Recognition of Vitis Protein phloem 2-like A9 by a minibinder

The surface covered on Protein phloem 2-like A9, from Vitis, consists mostly of loops rich in tryptophan and tyrosine, with a few strand residues and scattered charges. Its partner here is a 68-residue minibinder. Every structure and binding outcome below is computed rather than measured.

Target sequence: MSSTTPHHDAEEPPQLQSKDGKLMATFNPRQLNVIWGRDPRYWKMPEKNSGGPAELLQVCWLEVSGSVPIRSAPIGTKFKITFQVSFKSDAFGWNNCPVYVMAKFGKKGKYTWTKISLRTDNSQPTNILPPDGLEIVTKEATTANVNDTIYFGLYEVWSGKWKGGLELHNAMVEQINNK

Starting binder: RRRRLLPVPVNLEQLKEEEDEDGDTYYVAEVISPDLGSEVTVEQRSLLLDNEDDFPDYVNVPVEVEEQ

Predicted complex (target, then binder):
């Protein structure tokens, strides 16, 4: 493993399940791209198969991303994206520093996104980001003219503020109801 | 503990696509830091470059600086 690359690249594809024809993909932290994730000054990645979270120690650039193939889905197909996180008691830097969950279909698609203001003074055991999930819906874009792939991520790359004490447990991409 | 990274604003239009030794895409910009006057290397996964409607056209890239 090269020590000259500060980023963690996703080690393997997510576990894909098809339930009644609906996609469900769950990403543990090692299955996500984590910018600065290989530098122990900034992140502590869990050991393989430990089930533990990735721990954000401190960064000024928060970027966690992944992708999941979807076959050419009909127009109107809905997907929901979530990140599950928690905050350690020493979490810092999140006041007035909203984060974004973003997703798109294909590399040329436009992002759908939501801005999330984080509250770390609450003692909630875990947080779902966004609380109701980010919904994206296939549109007139002919699915064949874009990669049949959802690209998604959790971002805070604009403020330049240092922030830390977040634990990343997983991300999930789930096709949701549209019978 | 001293911090070694300096956030530097970089316009997204300045980024040029390159490939690393493993064939992965990354983006490079030459930007003068207000504090350093030196080149900035940015690794961007391309997910933000085409979203001009709702976001600033810049990001704050961490640049490693030497401590005395």
């Amino acid at each position: 493993m090269s020590s000259t690359t500060p980023h963690h690249d996703a080690e393997e594809p997510p576990q894909l399940q098809s339930k009644d024809g609906k996609l469900m993909a769950t990403f543990n932290p090692r299955q996500l791209n984590v910018i600065w994730g290989r530098d122990p000054r900034y992140w502590k990645m869990p050991e393989k198969n430990s089930g533990g979270p990735a721990e954000l120690l401190q960064v000024c650039w928060l970027e966690v991303s992944g992708s999941v193939p979807i076959r050419s889905a009909p127009i109107g197909t809905k997907f929901k994206i979530t990140f599950q996180v928690s905050f350690k008691s020493d979490a810092f830097g999140w006041n007035n520093c909203p984060v974004y969950v973003m997703a798109k279909f294909g590399k040329k698609g436009k992002y759908t996104w939501t801005k999330i203001s984080l509250r770390t003074d609450n003692s909630q055991p875990t947080n779902i980001l966004p609380p109701d999930g980010l919904e994206i819906v296939t549109k007139e874009a002919t699915t064949a003219n874009v990669n049949d792939t959802i690209y998604f991520g959790l971002y805070e790359v604009w403020s330049g503020k240092w922030k830390g004490g977040l634990e990343l447990h997983n991300a999930m991409v789930e096709q949701i109801n549209n019978k | 503990r001293r911090r070694r990274l300096l956030p530097v604003p970089v316009n997204l239009e300045q980024l040029k696509e390159e490939e690393d030794e493993d064939g992965d895409t990354y983006y490079v910009a030459e930007v003068i830091s207000p504090d350093l006057g030196s080149e900035v290397t940015v690794e961007q996964r391309s997910l933000l470059l085409d979203n001009e409607d709702d976001f600033p056209d810049y990001v704050n890239v961490p640049v490693e600086v030497e401590e005395q």

At the outset, the binder's first and fifth strands cover target W36, C60 and W61, while its loop between the fourth and fifth strands reaches target Y111, W113 and W158. Each step edits the baseline, the best binder so far.

1. L47Q and V61I alter a loop leucine lying against target Y111 and Y155 and a fifth-strand valine against target W61. What the pair produces is far weaker predicted binding, and the baseline stays. No reliable pose emerges, so contacts cannot apportion the loss.

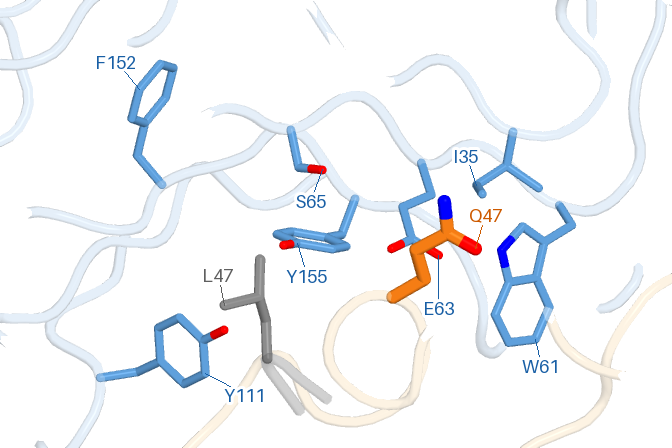
L47Q overlaid on the earlier pose, with the old side chain gray, the new one orange, and target residues including Y111 and Y155 blue. In every panel, a dashed line is a polar contact in that particular model; the text follows the consensus of the predictions, so the two can differ.

2. D54G and F55L change two loop residues that touch target W113; the phenylalanine also meets target Y100, M102 and W158. The sequence containing both is predicted to bind far more tightly and becomes the baseline. Binder L55 keeps those partners, G54 only grazes target W113, and binder E52 gains target Y111. A more flexible, less bulky loop may settle better, though neither edit is isolated.

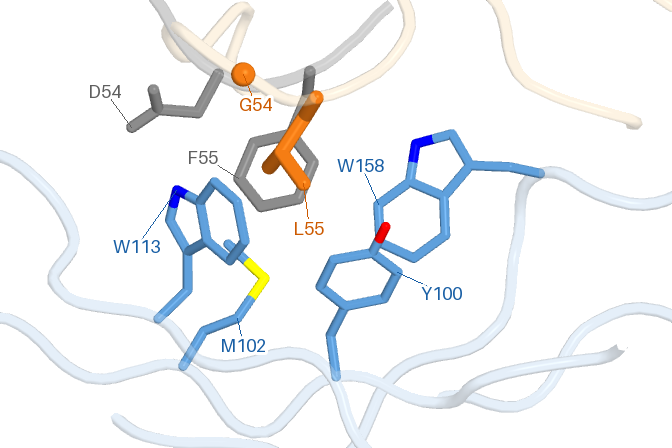
D54G and F55L with target Y100, M102, W113 and W158.

3. G54V replaces that glycine near target W113, and P62M a fifth-strand proline nestled against target W36, C60 and W61. The variant is expected to leave the binder far less able to bind, and is dropped. Its placement is uncertain; losing either glycine's freedom or proline's rigidity could disturb the backbone.

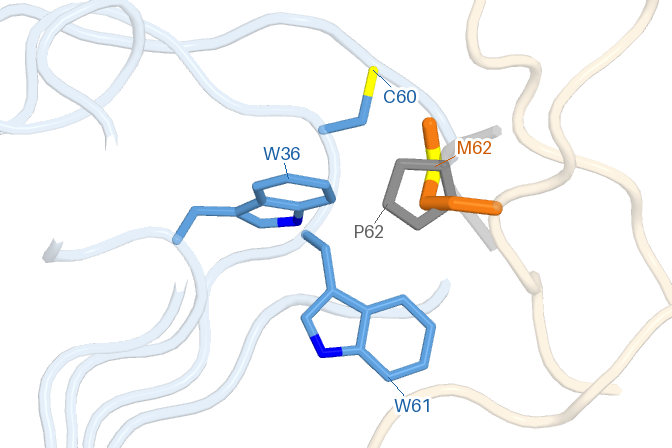
P62M with target W36, C60 and W61.

4. E52Q neutralizes a loop glutamate resting on target Y111, and Y58I replaces a fifth-strand tyrosine that brushes target W158. The variant performs better than the baseline in prediction, and both edits are kept. Each new residue only skims target W158, but binder L47 gains a backbone hydrogen bond to target Y111, suggesting an indirect benefit.

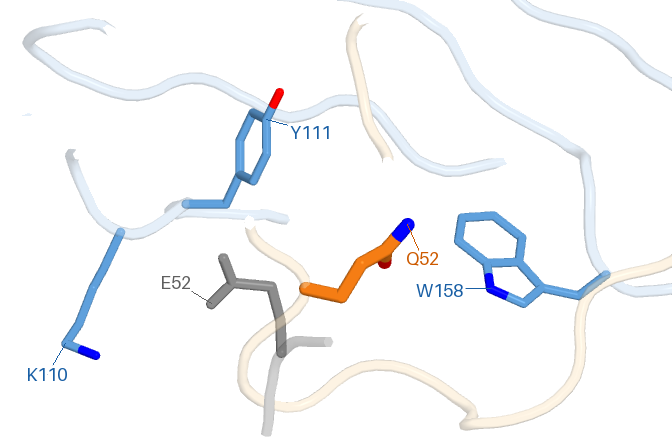
E52Q with target K110, Y111 and W158.

5. L47Q returns alone, at a leucine now making backbone hydrogen bonds to target E63 and Y111. Adding it should make binding about the same, and the baseline stands. Both bonds persist, plausibly because they do not require leucine's side chain.

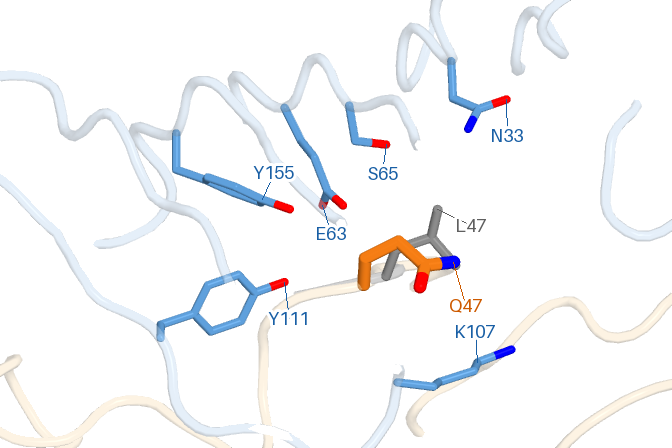
L47Q with target E63, Y111 and Y155.

6. V59A trims a fifth-strand valine lying against target W61 and V157. What it produces is weaker modelled binding, so valine stays. Alanine reaches only target W61, and binder L55 loses target W158. The branched side chain probably fills space that a methyl group cannot.

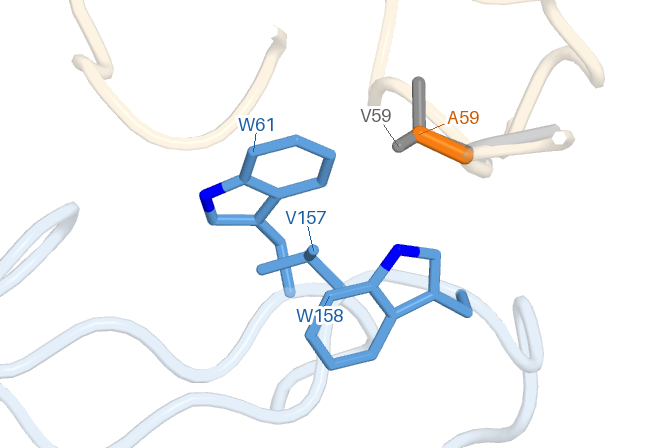
V59A with target W61, V157 and W158.

7. L47I changes the leucine bonded to target E63 and Y111, while G54D restores aspartate beside target W113. This sequence is predicted to bind more loosely and is set aside. Isoleucine meets target Y155 but lacks the backbone bonds; aspartate leans on target W113, and binder L55 loses target M102. Either edit could restrict the loop's shape.

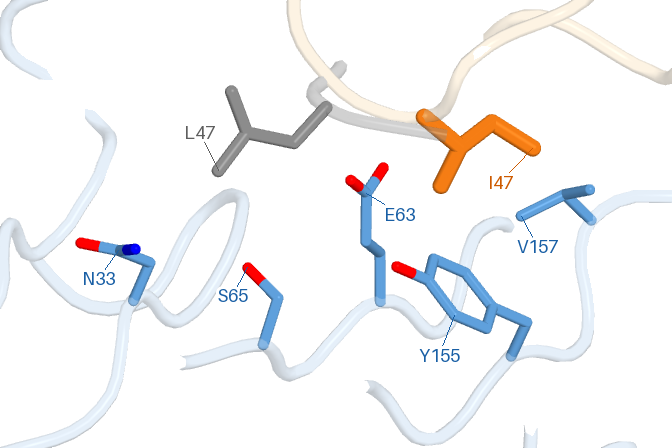
L47I with target E63, Y155 and V157.

8. Q44N shortens a fourth-strand glutamine resting on target W61. The variant is expected to leave the binder less able to bind, and is not kept. Asparagine still meets that tryptophan, but binder R45 loses target H7 and binder L47 its bond to target E63. The shorter side chain may pull its neighbors out of position.

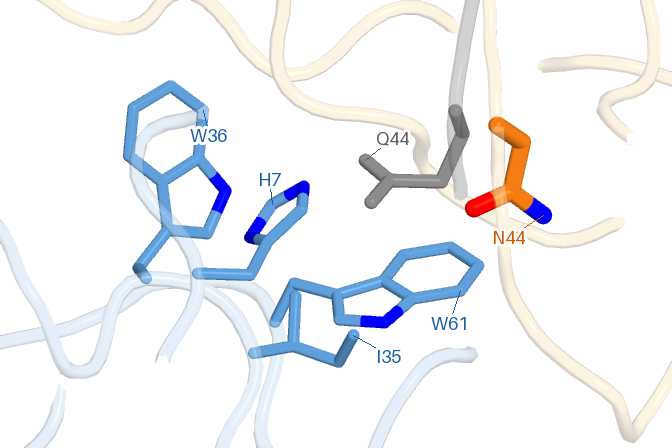
Q44N with target H7, I35, W36 and W61.

9. L55R puts a charge where leucine contacts target Y100, M102, W113 and W158. In prediction the variant performs far worse than the baseline, which stands. Arginine loses target W158, although binder D53 gains a hydrogen bond to target W113. This largely nonpolar patch probably compensates poorly for stripping water from a charge.

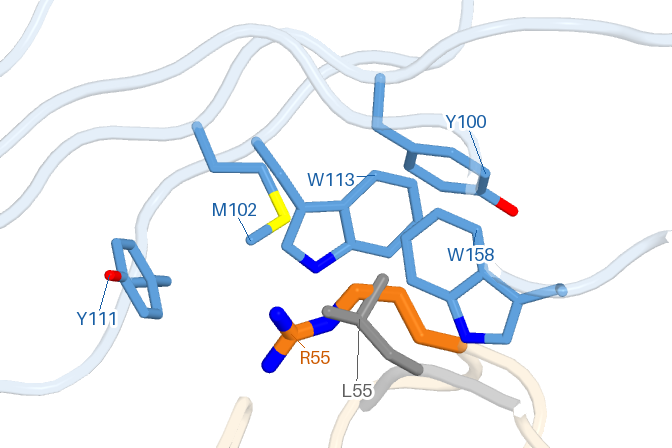
L55R with target Y100, M102, W113 and W158.

10. R3K alters a first-strand residue with a backbone hydrogen bond to target R41, and D20L a second-strand residue without lasting target contact. Adding them should make binding weaker, so neither is kept. Lysine barely reaches target R41, and leucine finds no steady partner. The lost bond may matter, as may an effect on the binder's fold.

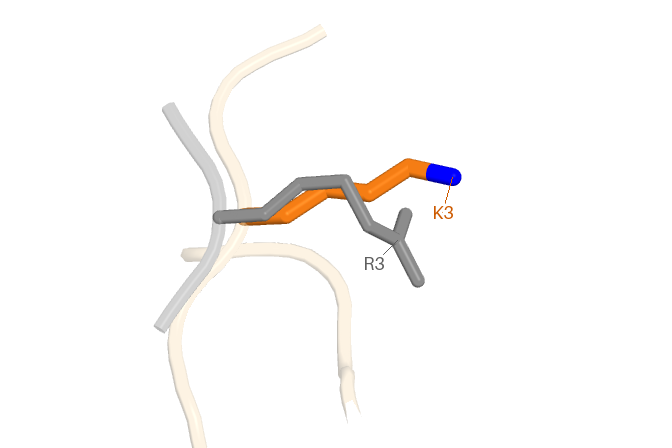
R3K, with no target residue near enough to draw.

11. L47F enlarges the loop leucine whose backbone bonds to target E63 and Y111. What it produces is tighter predicted binding, and it joins the baseline. Phenylalanine keeps the bond to target E63, gives up the other, and lies against target N33 and I35. Its broad ring seems to suit this neighboring patch.

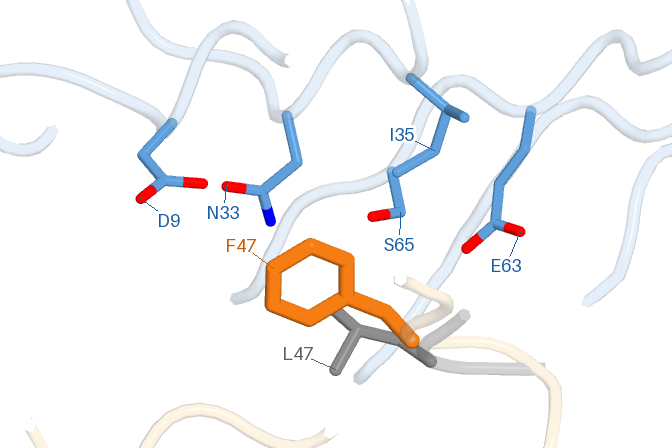
L47F with target N33, I35 and E63.

12. N51E replaces a loop asparagine hydrogen-bonded to the backbone of target K108 and G109, and V61I enlarges the valine on target W61. This sequence is computed to bind far more loosely and is discarded. Isoleucine keeps its partner, but glutamate has none, the pose shifts, and binder R45 loses its salt bridge to target D9. Glutamate's inability to donate a side-chain hydrogen bond may contribute.

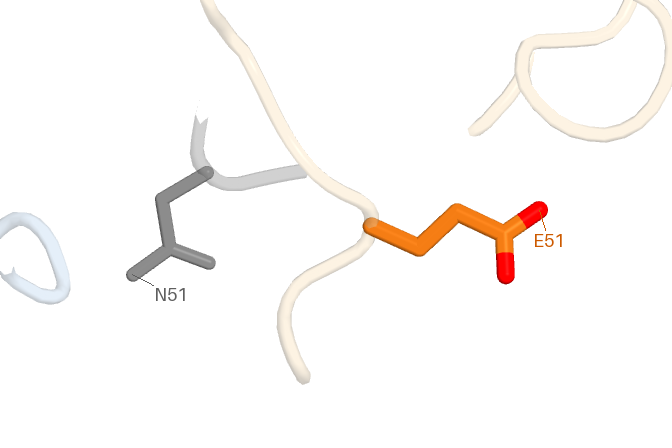
N51E, with the old binder overlaid on the new pose and no target residue near enough to draw.

13. N11P changes a first-strand residue with no stable target contact, alongside V61I at target W61 again. The variant is expected to be less able to bind, and the baseline holds. Contacts at both sites are unchanged, but binder L48 loses target W158 and binder D50 its salt bridge to target K104, while nearby loop contacts form. V61I is suspect, having appeared in three setbacks, but always with another edit.

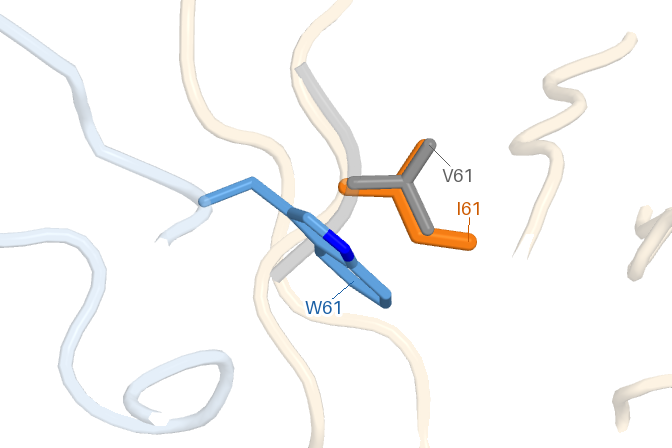
V61I with target W61.

14. Y26D replaces a third-strand tyrosine lacking steady target contact, and V61A shrinks the valine on target W61. The variant performs far worse than the baseline in the model and is dropped. No dependable pose results. Poorer coverage of the tryptophan and a destabilized binder are both possible causes.

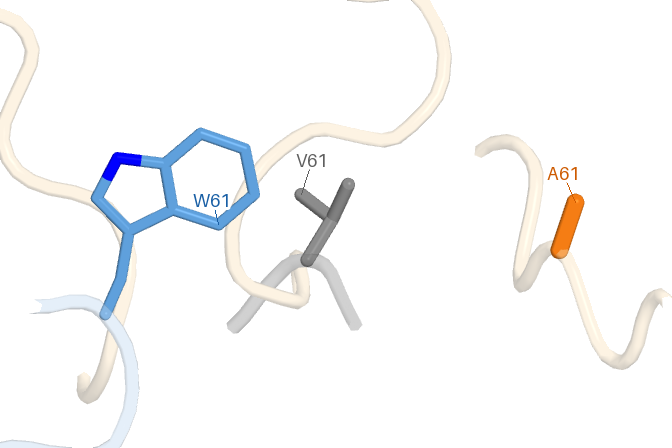
V61A overlaid on the earlier pose, with target W61.

15. D57I changes a loop aspartate that has no persistent target partner. Adding it should make binding far weaker, so aspartate stays. The binder cannot be placed with confidence, and contacts do not explain why; aspartate may support the loop's turn.

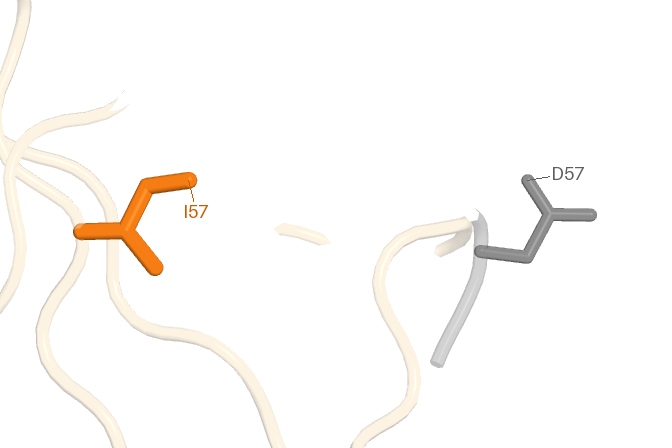
D57I overlaid on the earlier pose, with no target residue near enough to draw.

16. L48E replaces a loop leucine that sits among target M102, Y111, Y155 and W158 and makes backbone hydrogen bonds to target E63 and Y111. E64Y replaces the fifth-strand glutamate paired with target R41. What they produce is far weaker predicted binding, and both are rejected. In a shifted pose, binder E48 pairs with target K104 and binder Y64 rests on target W36. These contacts apparently cannot replace a hydrophobic anchor and the original salt bridge.

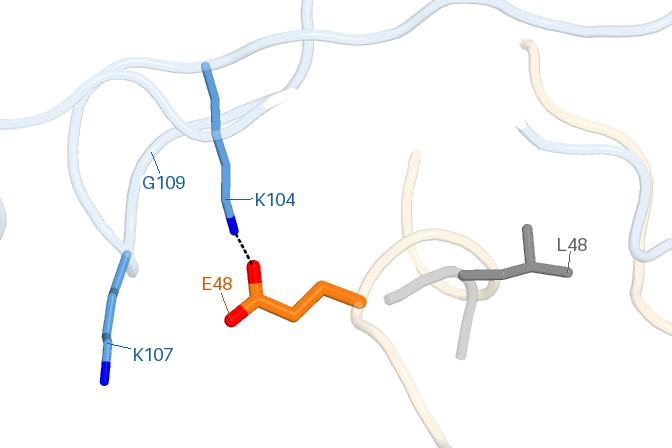
L48E with target K104, K107 and G109, the old binder overlaid on the new pose.

17. L55P changes a loop leucine that now only grazes target M102 and Y111. The sequence containing it is predicted to bind far more loosely, and leucine stays. No convincing pose appears. With so little direct contact to lose, proline's constraint on the backbone is a likely cause.

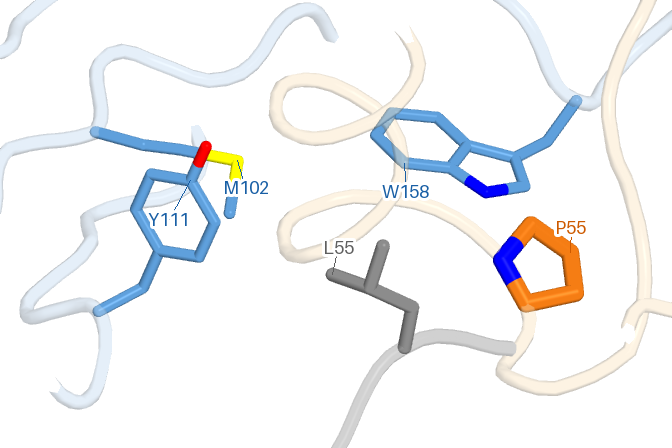
L55P overlaid on the earlier pose, with target M102, Y111 and W158.

18. D50G removes a loop aspartate with a salt bridge to target K104 and a backbone hydrogen bond to target K108; L55S replaces the leucine skimming target M102 and Y111. The variant is expected to be far less able to bind, and is dropped. Its pose is unresolved. Lost charge pairing, a slacker loop or both could be responsible.

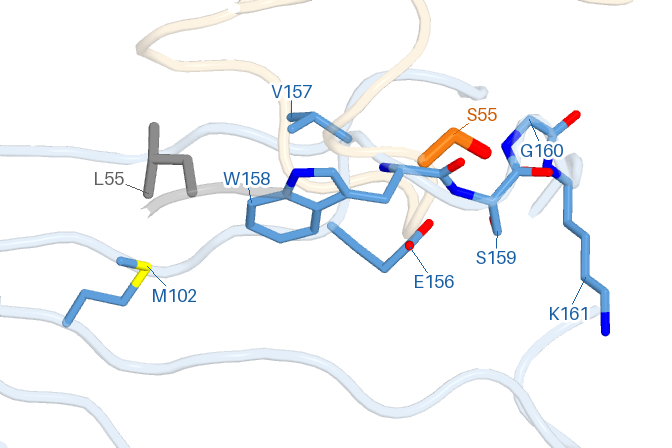
L55S overlaid on the earlier pose, with target M102, V157 and W158.

The best design overall comes from step 11. It carries L47F, E52Q, D54G, F55L and Y58I, has a confidently modelled interface, and is predicted to bind far better than the start.

Final binder: RRRRLLPVPVNLEQLKEEEDEDGDTYYVAEVISPDLGSEVTVEQRSFLLDNQDGLPDIVNVPVEVEEQ

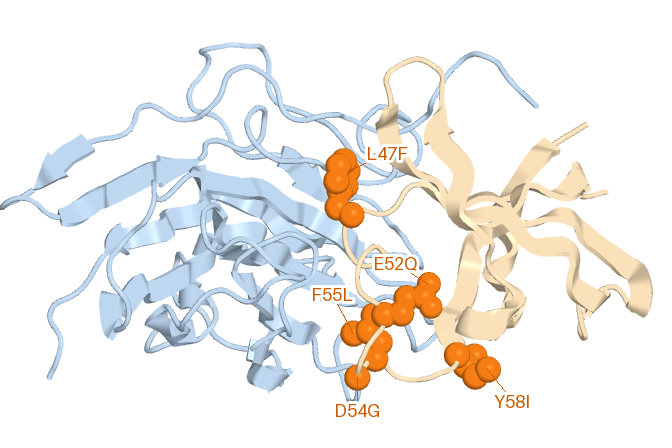
The whole final complex, with the target pale blue, the binder pale orange and side chains that differ from the start as orange spheres.

The predictions favor a binder that covers this target's aromatic residues with nonpolar side chains. Binder L5, V59, V61 and P62, helped by Q44, cover the region of target W36 and W61, while binder L48 and P56 meet target W158. Phenylalanine is the best residue tried at binder position 47. In the binder, G54 with L55 and Q52 with I58 are supported only as pairs.

Around this core, the favored model pairs binder R45, D50 and E64 with target D9, K104 and R41, respectively, and hydrogen-bonds binder N51 and N60 to the target's backbone. The predictions disfavor shortening binder Q44 or V59, putting arginine or proline at 55, and placing isoleucine at 57, even though that position has no steady target contact. Changes at binder 48, 50, 51, 61, 62 and 64 also call for caution, although that evidence comes only from paired edits.